The target is a helix-turn-helix domain-containing protein, with the sequence: MFENYDDVVHVEDLMEMLDIGRNKAYELLQSGKVKSFKIGKSYRIPKVCIQQYVLSKVNMKIEEFTGNSY

The starting binder is a nanobody, numbered sequentially along its chain: QVQLVESGGGLVQAGGSLRLSCAASGSISNFGIIGWYRQAPGKQRELVAAILSHGIEDYADSVKGRFTISRGNAKNTVYLQMNSLSVEDTAVYYCAAGEFEFHSSIEDESKYDYWGQGTQVTVSS

Predicted complex (target, then binder):
């Protein structure tokens, strides 16, 4: 997943990887839904943390669909 | 108690390479983060490279692509390979070890409980 991205990426990469705007990307980082660290004021985002976010979103959709349908 | 000792510094011509070593008196696998800092004359000390537990590496923008941090096969050594050196890389380089927490800056020196005494790197033009 995301094989063409570096192991640690920046906000612009997060926006591209998730197909989201800058405001939503910072919301995910500030809330901790996508785990990260900083150097100075710049966010540094491990690719594995983005992968974990994507997987949790799919699991939530699957669990929500299963529970809500029946 | 952990002691950190840097080595490998010296004089090198611009465009050259150096490999710094950081030797710990115990295993470095117990630390969440190990970083290399540098301090040029008259400037604040800055983080140039860090390696986290699980092997995640990150670099300051000014050295990315030129410097590589790595762990040695022995569990007590960390290296900094410095390529394409320029005069702006002249500094005292420090090895530091501490704990890692998400949502914090790894540049914050208070995260590092143990520091080496430093090794001088001088790049001549």

Every structure and binding effect described here is a computational prediction, not a measurement.

## Variant 1: S105L

In comparison to the starting design, the binder carrying S105L shows a large loss of predicted affinity. In CDR3, S105 lies against target K38 and hydrogen-bonds to the target backbone at K38 and G40. The variant cannot be placed reliably on the target, perhaps because a bulky hydrocarbon side chain offers those polar backbone groups no partner.

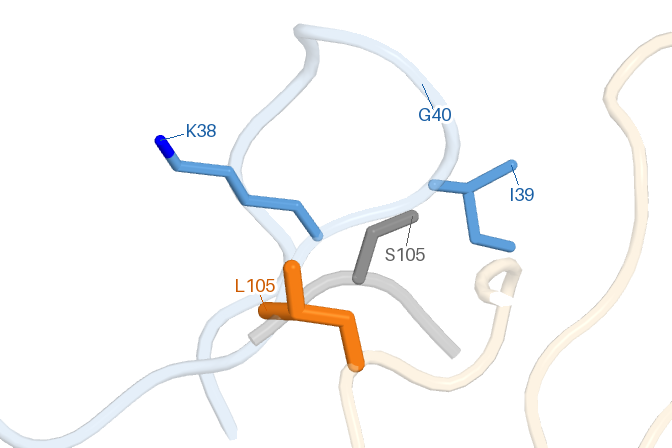
S105L overlaid on the earlier design's pose, with the old side chain in gray, the new one in orange and target K38, I39 and G40 in blue. The close-ups each come from a single predicted structure, whose polar contacts are dashed; the text counts only contacts that most of the models share.

## Variant 2: S104D/E107K

With S104D/E107K in CDR3, the modelled association seems to deteriorate sharply. Binder S104 normally shares a backbone hydrogen bond with target K38, while binder E107 touches target I39 and bonds to the backbone of G40. The mutations add one charge and reverse another, but no dependable structure emerges, and neither can be blamed alone.

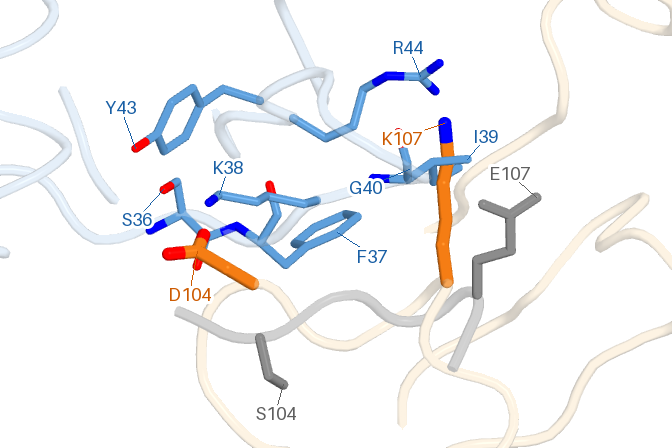
S104D/E107K superimposed on the earlier pose, near target residues S36 to G40, Y43 and R44.

## Variant 3: D58E

Predicted affinity after D58E is reduced. In CDR2, D58 nestles against target V8, F37 and R44 and forms a salt bridge with the arginine. Glutamate keeps the charge but is longer by a methylene group. Its placement is uncertain, though the loss suggests that reach matters here as well as charge.

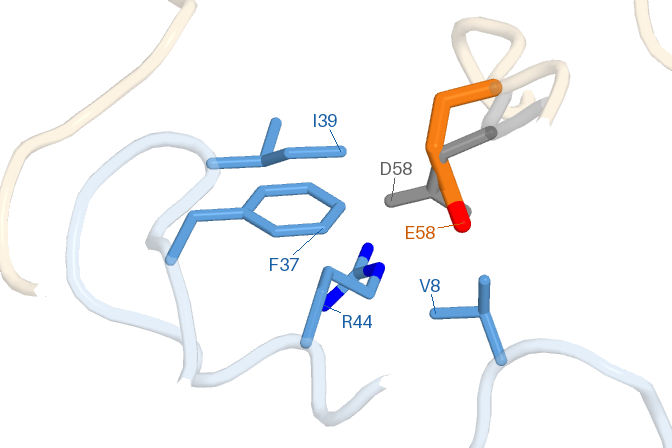
D58E with target V8, F37, I39 and R44.

## Variant 4: I56M

Compared with the starting design, still the best so far, the binder carrying I56M loses much of its computed affinity. I56 of CDR2 rests against target P46. The variant yields no trustworthy binding geometry; one reading is that a compact, branched side chain suits the proline ring better than a long, flexible one.

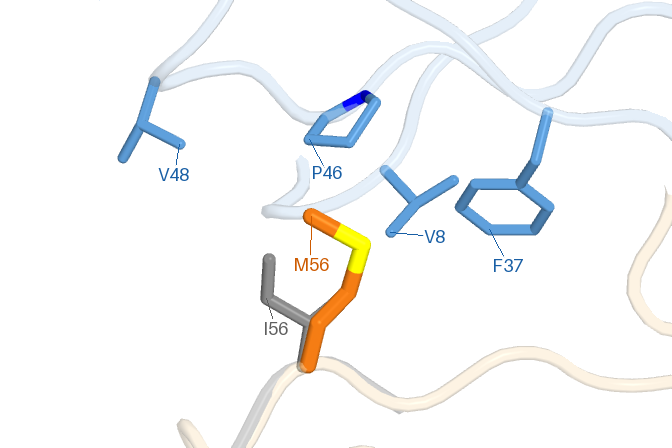
I56M laid onto the earlier pose, beside target V8, F37, P46 and V48.

## Variant 5: F102W

With F102W, the predicted association seems to improve greatly. In CDR3, F102 contacts target K35, S36 and C49. Tryptophan keeps these partners and also reaches target P46, so its larger ring system probably covers this patch more completely. This variant becomes the best design so far.

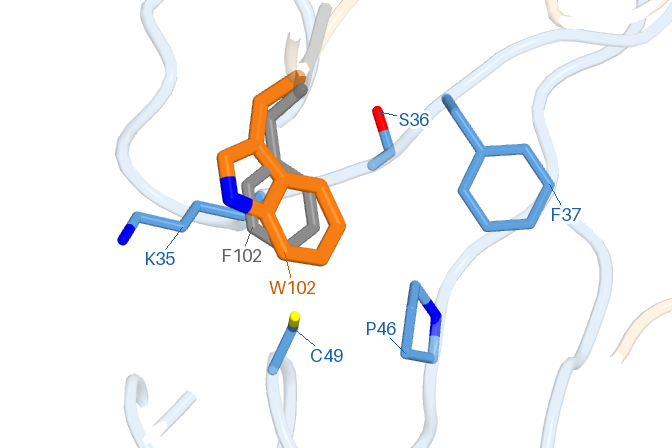
F102W with target K35, S36, F37, P46 and C49.

## Variant 6: W102Q

Computed affinity after W102Q is greatly reduced. The mutation removes the ring that spans target K35, S36, P46 and C49, and the complex is no longer well defined. A flexible, polar amide is presumably a poor substitute for a broad aromatic face. W102 stays.

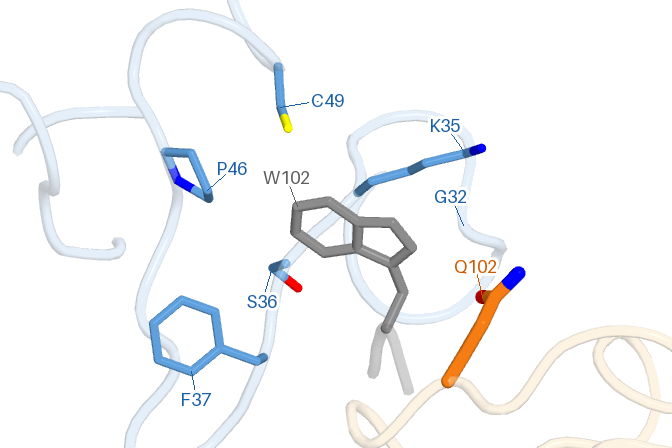
W102Q amid target G32, K35, S36, F37, P46 and C49.

## Variant 7: S105D

In comparison to the best design so far, the binder carrying S105D shows a gain in predicted affinity. Where serine bonds to the backbone of target K38 and G40, aspartate bonds to G40 alone and settles against it. Binder E107 meanwhile loses its own bond to G40.

These contacts do not fully explain the gain, although a short polar side chain plausibly suits the accessible backbone of a glycine. S105D is carried forward with F102W.

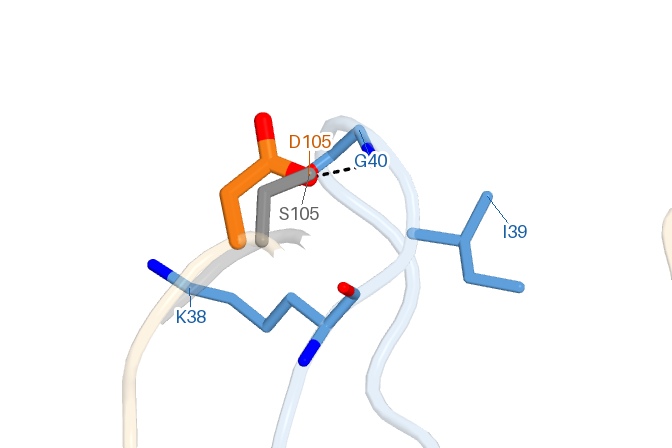
S105D beside target K38, I39 and G40.

## Variant 8: D105E/I106T

With D105E/I106T, the computed association seems to deteriorate severely. The first mutation lengthens the side chain that meets target G40. The second puts a hydroxyl group where isoleucine lies against the hydrophobic target residues F37 and I39. Either could be costly, and the resulting structure is too uncertain to say which contacts survive.

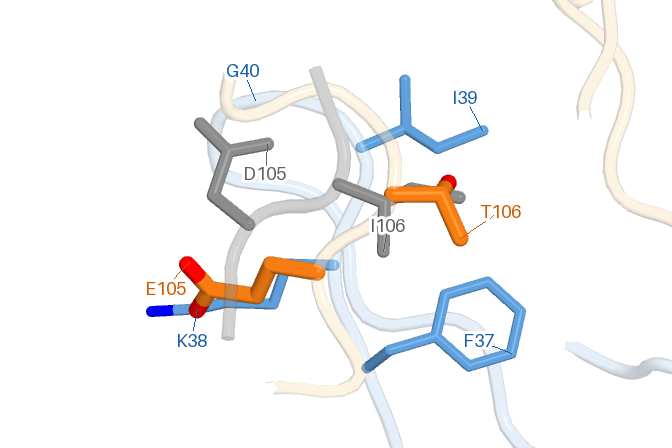
D105E/I106T overlaid on the earlier pose, along target F37, K38, I39 and G40.

## Variant 9: W102L

Expected affinity after W102L is much reduced. No reliable arrangement shows whether leucine keeps any of tryptophan's contacts with target K35, S36, P46 and C49. Since leucine is nonpolar, hydrophobicity alone appears insufficient here; the size and flatness of the ring probably count too.

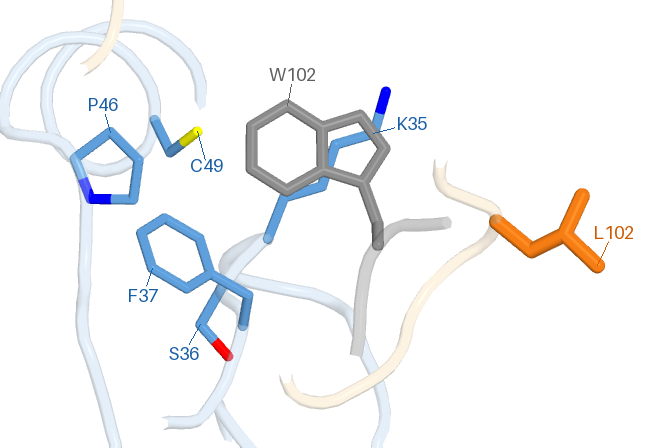
W102L superimposed on the earlier pose, with target K35, S36, F37, P46 and C49.

## Variant 10: E57A/H103G

Relative to the best design so far, the binder carrying E57A/H103G gains predicted affinity. Position 57 in CDR2 only grazes target V8, before and after. In CDR3, glycine gives up histidine's contacts with target G32 and K35 but keeps the backbone hydrogen bond with S36. Binder L52 also loses contact with target F37.

Lost contacts do not account for a gain. Glycine may ease the loop's conformation, or removing the charge at 57 may help, but the effects cannot be separated. Both mutations are carried forward.

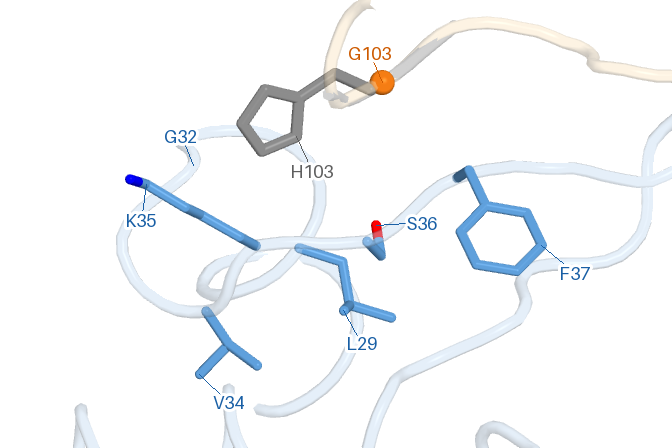
H103G with target L29, G32, V34, K35, S36 and F37.

## Variant 11: W102M/S104G

With W102M/S104G, the modelled association seems to weaken greatly. Methionine still touches target K35 and S36 but misses P46 and C49. Glycine at 104 preserves the backbone bond with target K38, and binder E107 regains its bond to target G40. The smaller footprint at 102 fits the other tryptophan replacements, though added flexibility at 104 may contribute.

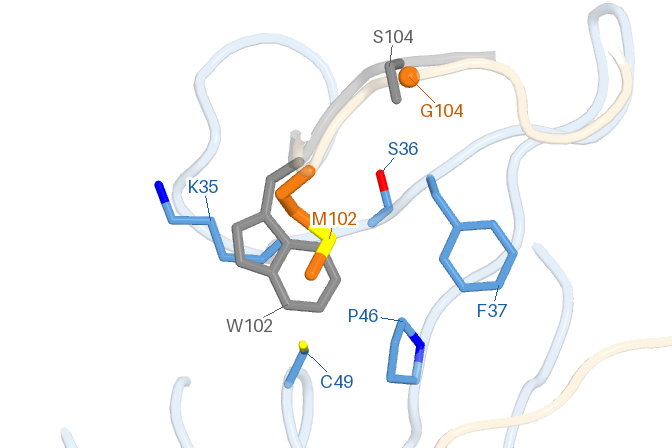
W102M/S104G with target K35, S36, F37, P46 and C49.

## Variant 12: H54S

Predicted affinity after H54S is essentially unchanged. Neither histidine nor serine makes lasting contact with the target from this CDR2 position, which probably explains the tolerance. The best design so far keeps H54.

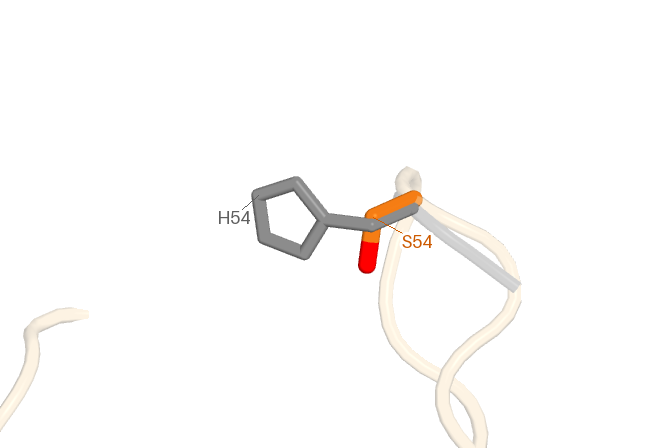
H54S, with no target residue near enough to be drawn.

## Variant 13: I106D

Against the best design so far, the binder carrying I106D shows a large loss of modelled affinity. I106 presses its side chain against target F37 and I39 while its backbone bonds to that of K38. The variant finds no convincing binding mode, likely because a carboxylate is costly to strip of water beside nonpolar groups.

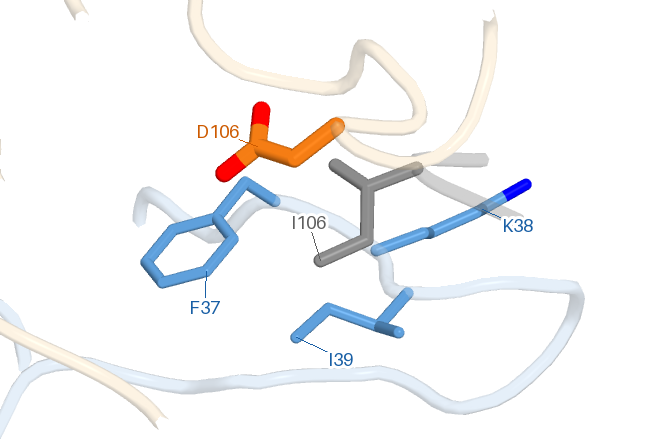
I106D beside target F37, K38 and I39.

## Variant 14: S104P

With S104P, the predicted association seems to deteriorate sharply. The backbone hydrogen bond with target K38 persists, so the contacts leave the loss unexplained. Proline restricts backbone rotation and may strain the stretch of CDR3 that runs along the target's strand.

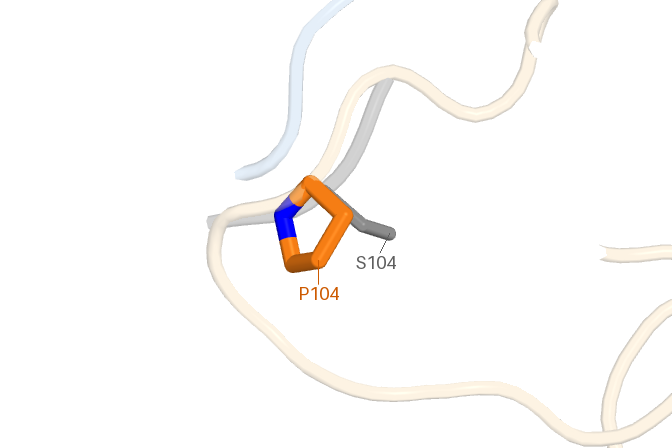
S104P, with no target residue close enough to appear.

## Variant 15: D58L

Computed affinity after D58L is greatly reduced. Leucine retains contact with target F37 but loses V8 and R44, including the salt bridge. Elsewhere, the backbone of binder Y59 no longer bonds to target R44, and binder L47 parts from target I39. Aspartate thus appears to support neighbouring interactions, perhaps by holding the arginine in place.

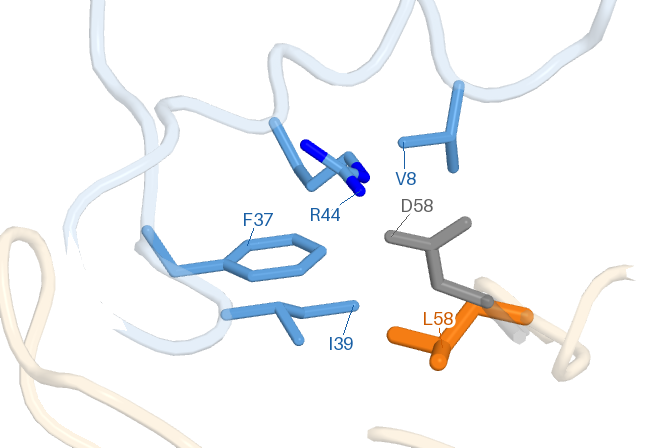
D58L with target V8, F37, I39 and R44.

## Variant 16: D58L/D105Y

In comparison to the best design so far, the binder carrying D58L/D105Y shows a steep fall in predicted affinity. Leucine touches target F37 and I39 but cannot form the salt bridge, while tyrosine leaves target G40 to lean on K38. Binder W102 gains contact with target F37, binder E107 recovers its bond to G40, and binder L47 loses target I39. The new contacts apparently do not compensate. Because D58L is already very damaging alone, tyrosine's share is unclear.

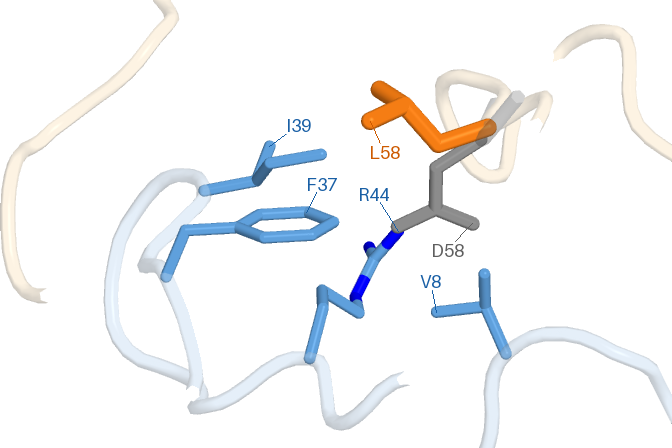
The D58L mutation of this variant, with target V8, F37, I39 and R44.

## Variant 17: I106V

With I106V, the modelled association seems to hold. The shorter valine no longer reaches target I39 but keeps the contact with F37 and the backbone bond with K38. A branched, nonpolar side chain against F37 may therefore be the main requirement. With no clear gain, I106 stays.

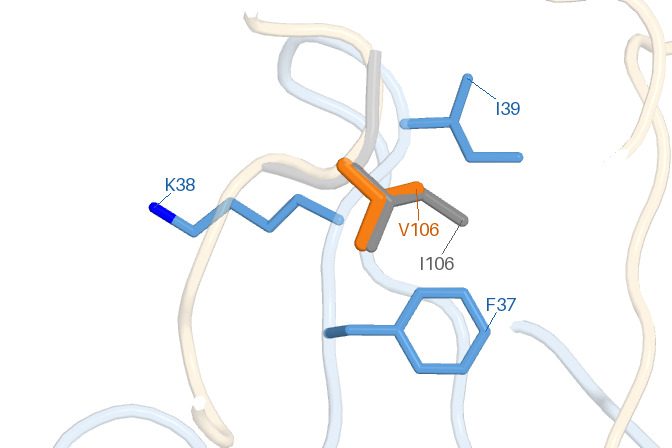
I106V beside target F37, K38 and I39.

## Variant 18: F100V

Expected affinity after F100V is reduced. In CDR3, F100 meets the ring of target F37, whereas valine makes no persistent contact with the target. The smaller side chain presumably cannot span the gap, and F100 is retained.

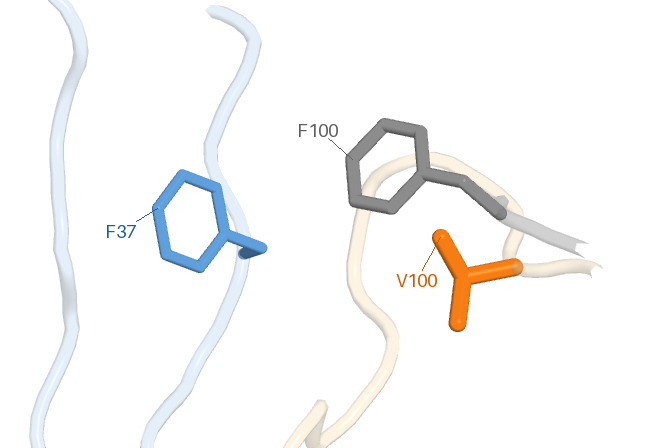
F100V with target F37.

## What the target wants from a binder

The best design overall is variant 10, which carries E57A/F102W/H103G/S105D and is predicted to bind far better than the start. Its sequence is: QVQLVESGGGLVQAGGSLRLSCAASGSISNFGIIGWYRQAPGKQRELVAAILSHGIADYADSVKGRFTISRGNAKNTVYLQMNSLSVEDTAVYYCAAGEFEWGSDIEDESKYDYWGQGTQVTVSS

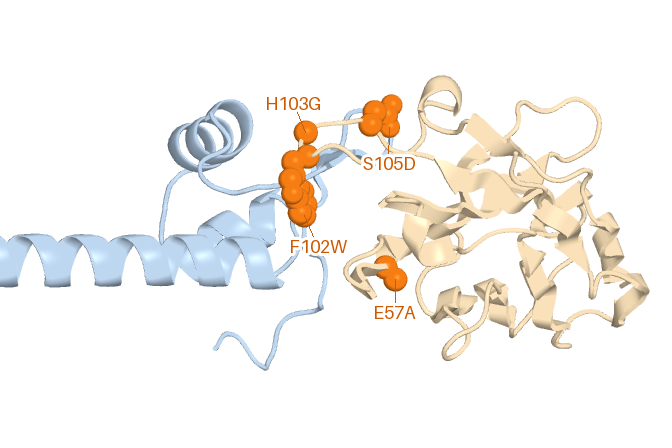
The whole final complex, with the target in pale blue, the binder in pale orange and the side chains that differ from the start as orange spheres.

In this confidently modelled interface, CDR3 follows the target from K35 to G40, with binder positions 103, 104 and 106 making backbone hydrogen bonds. The predictions favor a large aromatic at 102, with tryptophan the best of those tried, and a short polar residue at 105, preferably aspartate, against target G40. Around target F37 they favor phenylalanine at binder position 100 and isoleucine or valine at 106. Alanine at 57 and glycine at 103 are favored as a pair, while position 54 accepts histidine or serine.

In CDR2, the predictions favor isoleucine at 56 against target P46 and aspartate at 58 against target R44, which binder Y59 and D61 also engage. The framework adds a contact from L47 to target I39 and a salt bridge from K64 to target D6, though no variant mutates these supporting residues.

The predictions argue against smaller, nonaromatic side chains at 102, proline at 104, leucine at 105, aspartate at 106, valine at 100, and lengthening or neutralizing the acid at 58. Even conservative exchanges such as D58E and I56M lower predicted affinity, which suggests that this surface selects for shape as well as chemical class.